A nanobody for an Mce-associated membrane protein

The surface this nanobody covers combines helices rich in hydrophobic side chains, a few neighboring strands and some largely polar loops. It belongs to an Mce-associated membrane protein from Nocardia huaxiensis. Every structure and outcome here is a model's prediction, unverified by experiment.

Target sequence: MAHADIGTGSAGFGQNDEQRAESIASDYAVGAATVDYRDFDSWQQRLKANTTPQLAAEFDGSAAQLREIIVPLRWVSTASLLAAKVISSSNGVYQVDVFIDSTATTTQSPSPVRTTITYKLTVDRNQGWKISDVSGNQF

Starting nanobody: QVQLQESGGGLVQAGGSLRLSCVASGRISGNNIMVWFRQAPGKERKFVAAIYLGDPNYAESVKGRFTISRDNAKNTVHLQMNSLKPEDTAVYYCHSMDRVRFRVYWGKGTQVTVSS

A model of the two together, with the target as the first chain:
């Protein structure tokens, strides 16, 4: 039986939860921004990964329209994490900004287009640490 | 939320030209992918053209005849359609897809009819 002696590191517990929220949000954003038209189904699963049932259903509801855009464009994009930061939290709900460096190519514009994408993610500890909202600003 | 309004459709003779416009209301990033689709009677909706960050893409059937362009300052996308053919007859729809949420918005469409 492992029984850890609990010290006075309450700040460590709070920081650990923020780090967990940042890690969850970062993994989601990298996956969502990584697109390959040749494997649309895998990308659709990444959009739904670790999301609440409500958010997953929204992605499922738009999947046909997304495919109709992504596939004809032959969209391929990569994503690299630049930074992730909890901006605010309340009652186990974390607002996380994630900054992604992304390049994308399409069939008729083969030169990579590079941009920074900002994801604004809500991570909800009370719903099993799932992503409950996705939005963002684009530069 | 984003609302899209298409305009510029109408009746034109084969070989003629039309210029479609799509005006977006609400918050739309310049990084959104703007797409034109068309749907002929009894047919499936088909991709026509898209523009992302200034880079256009065209369906093979319209390449060389149609030009997509975007005016970010006016939240407007245009489709210049030249050398029109009867098979271009369709309702043309403007769509918007953002890079982050991947939500797709679309308008009510504008009718293009090309007579022989």
């Amino acid at each position: 039986m492992a029984h850890a002696d609990i010290g006075t590191g309450s700040a460590g517990f709070g920081q650990n939860d923020e780090q967990r929220a940042e890690s969850i949000a970062s993994d989601y954003a990298v996956g969502a921004a990584t697109v390959d038209y040749r494997d649309f189904d895998s990308w659709q699963q990444r959009l739904k990964a670790n999301t609440t049932p409500q958010l997953a259903a929204e992605f499922d509801g738009s999947a046909a329209q997304l495919r109709e855009i992504i596939v004809p464009l032959r969209w391929v994009s990569t994503a690299s994490l630049l930074a992730a930061k909890v901006i605010s939290s309340s009652n186990g709900v974390y607002q996380v900004d994630v900054f992604i460096d992304s390049t994308a190519t399409t069939t008729q514009s083969p030169s990579p287009v590079r941009t920074t994408i900002t994801y604004k993610l809500t991570v909800d500890r009370n719903q099993g640490w799932k992503i409950s909202d996705v939005s963002g600003n684009q530069f | 939320q984003v609302q899209l309004q298409e305009s510029g459709g109408g009746l034109v003779q084969a070989g003629g030209s039309l210029r479609l416009s799509c005006v977006a209301s609400g918050r739309i990033s310049g990084n959104n992918i703007m797409v034109w689709f068309r749907q002929a009677p009894g047919k499936e909706r088909k991709f026509v053209a898209a523009i992302y960050l200034g880079d256009p893409n065209y369906a093979e059937s319209v390449k060389g005849r149609f030009t997509i362009s975007r005016d970010n300052a006016k939240n407007t996308v245009h489709l210049q359609m030249n050398s029109l053919k009867p098979e271009d007859t369709a309702v043309y729809y403007c769509h918007s897809m953002d890079r982050v949420r991947f939500r797709v918005y679309w308008g009510k469409g504008t009718q293009v009819t090309v007579s022989s």

Residues are numbered sequentially along each chain, without an antibody numbering scheme. Each design makes a substitution in the reference, the best nanobody so far, which at first is the starting sequence.

1. N57L changes a CDR2 asparagine that touches target L73 and Q108 and hydrogen-bonds to T106 and the Q108 backbone. Predicted binding drops. Leucine lies against target T106, Q108 and S109, but its hydrocarbon side chain cannot replace the hydrogen bonds, which probably explains the loss.

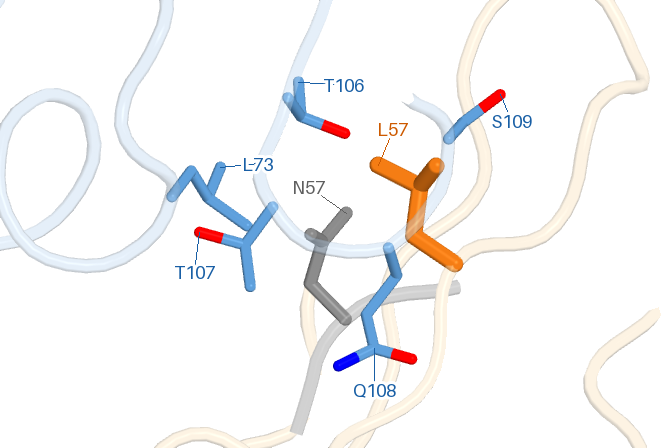
N57L near target L73, T106 and Q108, with the old side chain gray, the new one orange and the target's residues blue. In every panel, a dashed line is a polar contact in that particular model; the discussion ignores those that don't recur across predictions.

2. S29P replaces a CDR1 serine resting against target Q138. This design is predicted to bind about as favorably as the reference. Proline finds no lasting partner, suggesting that the serine's contact contributes little. The reference keeps S29.

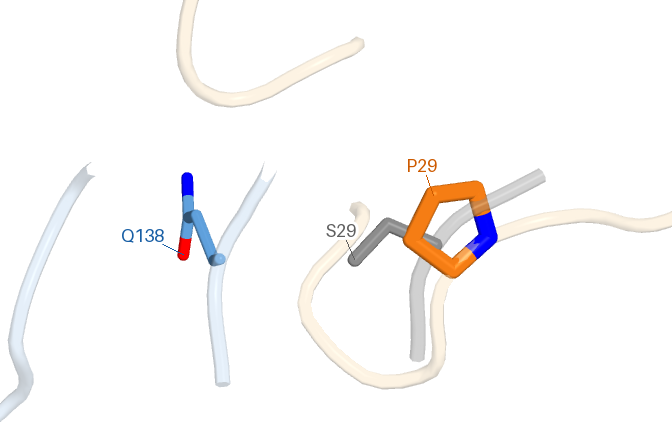
S29P beside target Q138.

3. I33F puts an aromatic ring in place of a CDR1 isoleucine that meets target W75. The predicted result is that binding holds steady. Phenylalanine keeps W75 and also reaches target L73, so the ring seems to fit without adding a net benefit. The reference is unchanged.

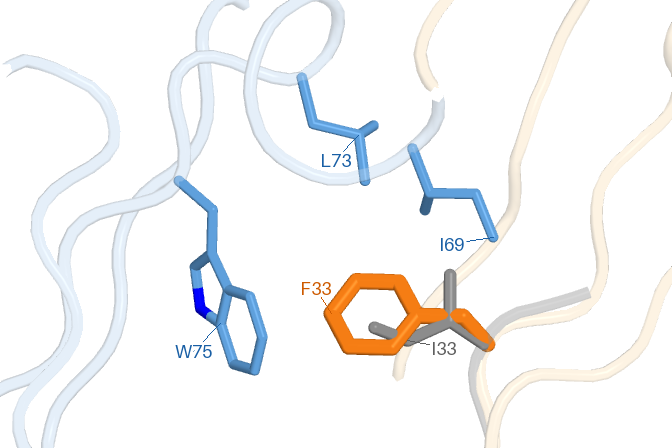
I33F with target I69, L73 and W75.

4. N57E gives a negative charge to the position that hydrogen-bonds to target T106 and Q108. Binding stays about level, per the model, and N57 remains. Glutamate preserves both hydrogen bonds and also touches target T107. Set beside leucine, this suggests that a polar group able to engage the loop is what counts.

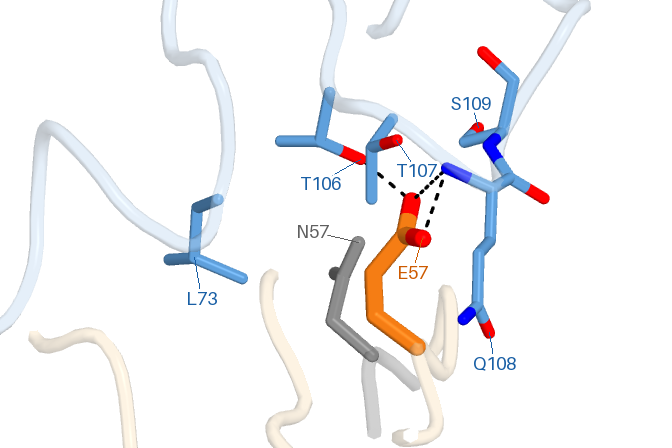
N57E with target L73 and the T106 to S109 loop.

5. V104Y enlarges a CDR3 valine nestled against Q65, L66 and I69 on a target helix. The design is predicted to bind far less favorably than the reference. Tyrosine holds no stable contact with the target at all. The ring is probably too large for the space valine fills.

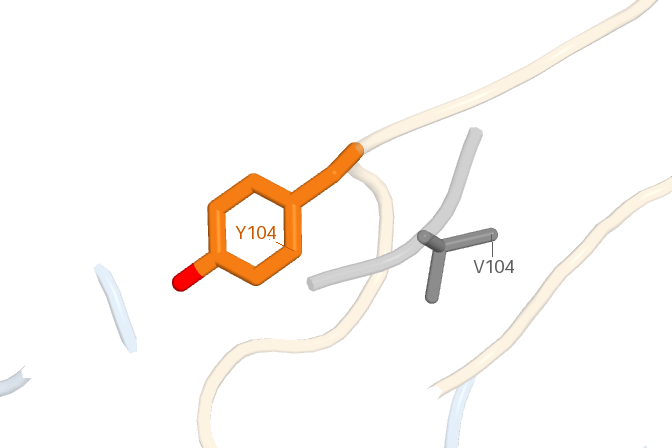
V104Y, with the old binder laid onto the new pose and no target residue near enough to draw.

6. V35F enlarges another valine, which touches target I69. Here the prediction is that binding deteriorates sharply. Phenylalanine reaches target I69 and L73, but binder V104 loses I69 and binder W106 loses Q65. The extra bulk likely pushes these neighbors off the helix.

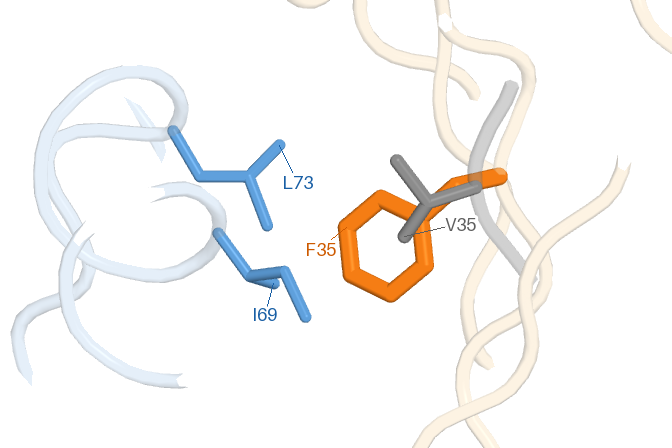
V35F with target I69 and L73.

7. R99Q shortens a CDR3 arginine that lies against target W75 and I117 and hydrogen-bonds to S102. Modelled binding barely moves, and R99 stays. Glutamine retains W75 and I117 without the hydrogen bond, so neither that bond nor the positive charge appears essential.

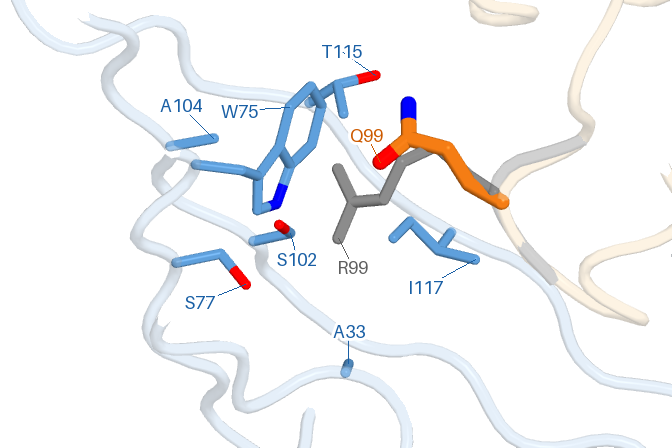
R99Q with target W75, S102 and I117.

8. Y52I removes a CDR2 aromatic ring that rests against target W75. From the modelled complex, this design is expected to bind less favorably than the reference. Isoleucine loses W75 and only grazes target T106 and V113, while binder N57 loses its hydrogen bond to the Q108 backbone. Hydrophobicity alone seems a poor replacement for the ring's shape and reach.

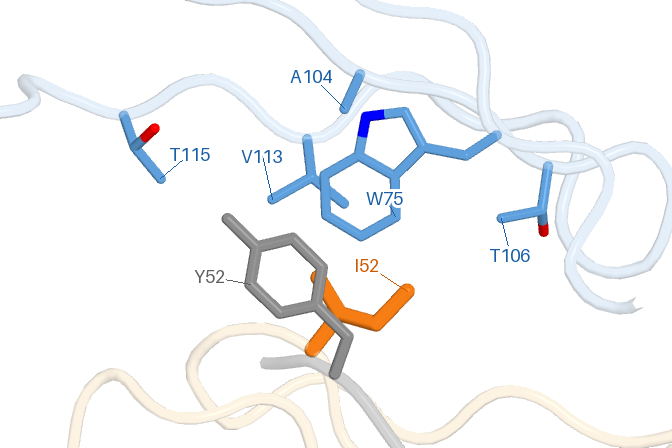
Y52I with target W75, T106 and V113.

9. Y52D trades the same partner of target W75 for a short, acidic side chain. The model's verdict is that binding deteriorates. Aspartate makes no persistent contact, and neighboring binder L53 loses target V113. Both replacements give up W75, pointing to that aromatic pairing as the likely value of tyrosine.

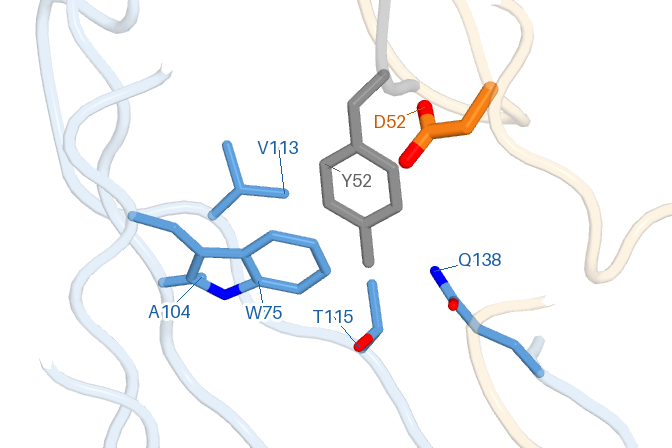
Y52D with target W75, V113 and T115.

10. N57Y places a large ring where asparagine hydrogen-bonds to target T106 and Q108. Predicted binding falls steeply. Tyrosine touches target L73, T107 and Q108 but makes neither bond, and binder Y58 also loses its backbone hydrogen bond to Q108. The ring probably disturbs how CDR2 sits against this loop.

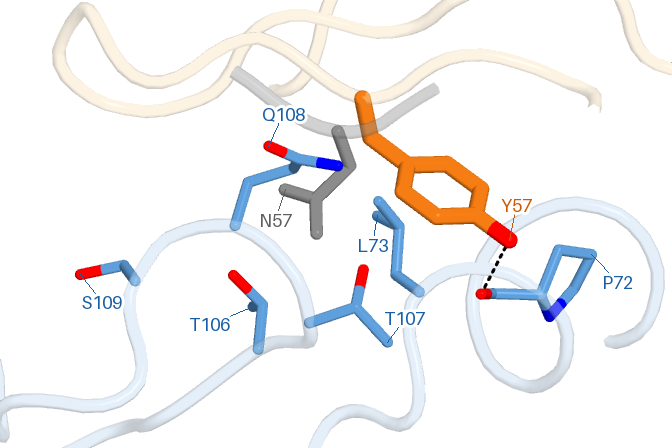
N57Y with target L73, T106, T107 and Q108.

11. D55V replaces a CDR2 aspartate that only brushes target S109 and V113. The design is predicted to bind more favorably and becomes the new reference. Valine settles against target S109. A small nonpolar group may suit this spot because it makes contact without the cost of pulling water away from a charge.

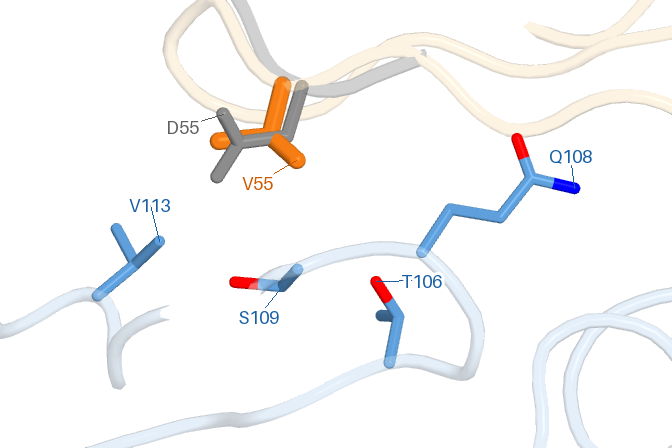
D55V with target S109 and V113.

12. R103K swaps one positive CDR3 side chain for another. The arginine forms a salt bridge with target E58 in the starting complex but has no consistent partner in the current reference. Binding is predicted to hold steady, and R103 stays. Lysine has no consistent partner either, which may be why the exchange matters little.

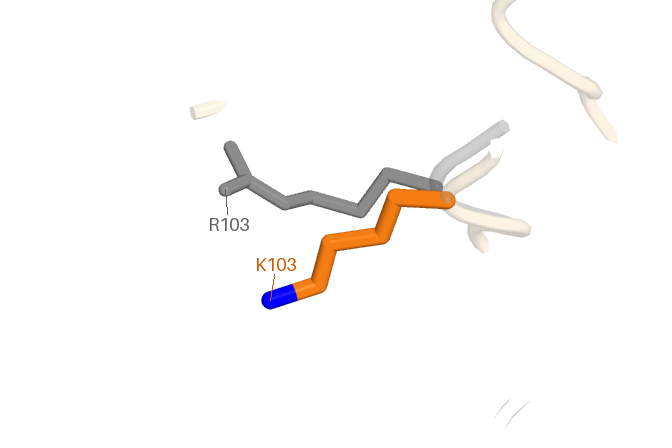
R103K, with no target residue near enough to draw.

13. S29G removes the side chain that touches target Q138. Binding is essentially unchanged, per the model, so serine remains. Glycine only skims target F139. With both rigid proline and flexible glycine tolerated, this position looks peripheral.

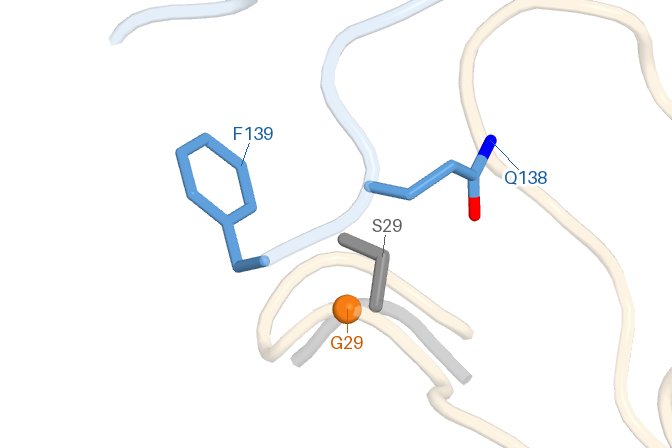
S29G with target Q138 and F139.

14. N57V puts a short, branched side chain at the position bonded to target T106 and Q108. In simulations, this design is predicted to bind less favorably than the reference. Valine touches only target L73, and binder V55 loses S109. As with leucine and tyrosine, the missing hydrogen bonds are the likely cause.

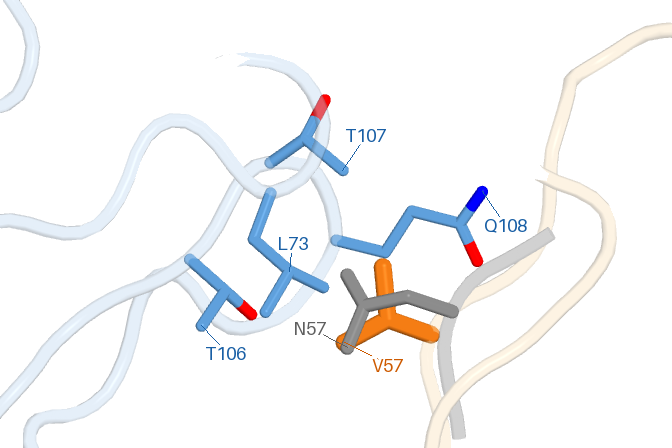
N57V with target L73, T106 and Q108.

15. I33M exchanges the isoleucine against target W75 for a longer, more flexible chain. The predicted outcome is weaker binding. Methionine reaches target L73 and W75, just as phenylalanine does, so those contacts don't explain the difference. The cost may lie elsewhere: binder V35 loses I69, and binder N57 loses its bond to the Q108 backbone.

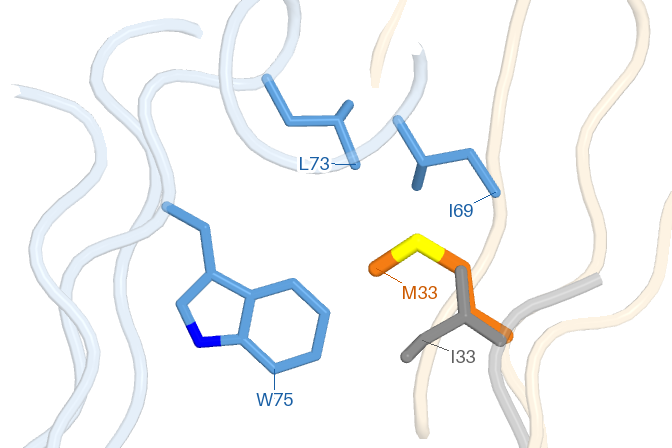
I33M with target I69, L73 and W75.

16. F102L shrinks a CDR3 residue lodged among target W43, L47 and L66. Predicted binding rises, and this design becomes the reference. Leucine keeps those partners, adds target F59 and forms a backbone hydrogen bond to S62. Binder M97 also gains target I70, although binder R101 loses V134 and its salt bridge to E58. The smaller side chain probably lets CDR3 settle more snugly into the hydrophobic pocket.

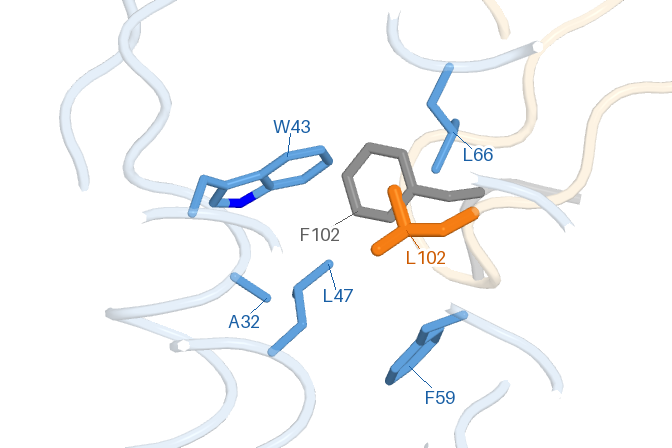
F102L with target W43, L47, F59 and L66.

The best design overall is D55V/F102L, which is predicted to bind far better than the starting nanobody, with a confidently modelled interface.

Final sequence: QVQLQESGGGLVQAGGSLRLSCVASGRISGNNIMVWFRQAPGKERKFVAAIYLGVPNYAESVKGRFTISRDNAKNTVHLQMNSLKPEDTAVYYCHSMDRVRLRVYWGKGTQVTVSS

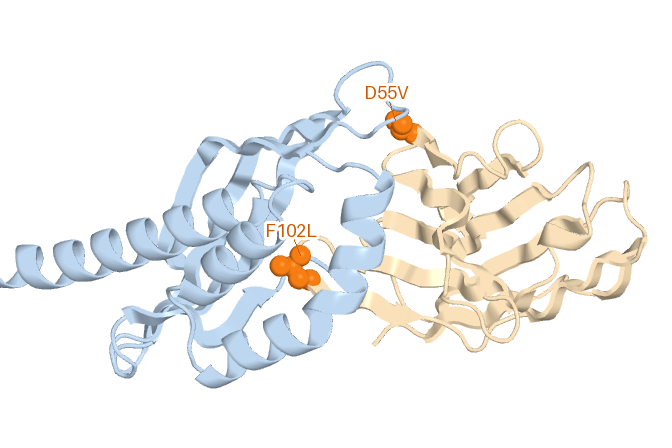
The final complex, with the target pale blue, the binder pale orange and the side chains that differ from the start as orange spheres.

Against this target's helices, the predictions favor hydrophobic side chains of modest size. Binder position 102 prefers leucine to phenylalanine in the pocket formed by target W43, L47, F59 and L66. Binder positions 35 and 104 suit valine against target I69, and an aromatic ring at either carries a large predicted penalty. Binder F37, F47, M97 and W106 also cover the stretch from target Q65 to L73, though they are untested.

Around target W75, the predictions favor tyrosine at binder position 52 and isoleucine or phenylalanine at 33. The target's T106 to S109 loop calls for a hydrogen-bonding side chain at binder position 57, either asparagine or glutamate, and for valine over aspartate at 55. Binder positions 29, 99 and 103 tolerate the substitutions tried. The changes to avoid, by these predictions, are bulky rings at binder positions 35 and 104, methionine at 33, loss of the ring at 52, and anything at 57 that gives up the hydrogen bonds to target T106 and Q108.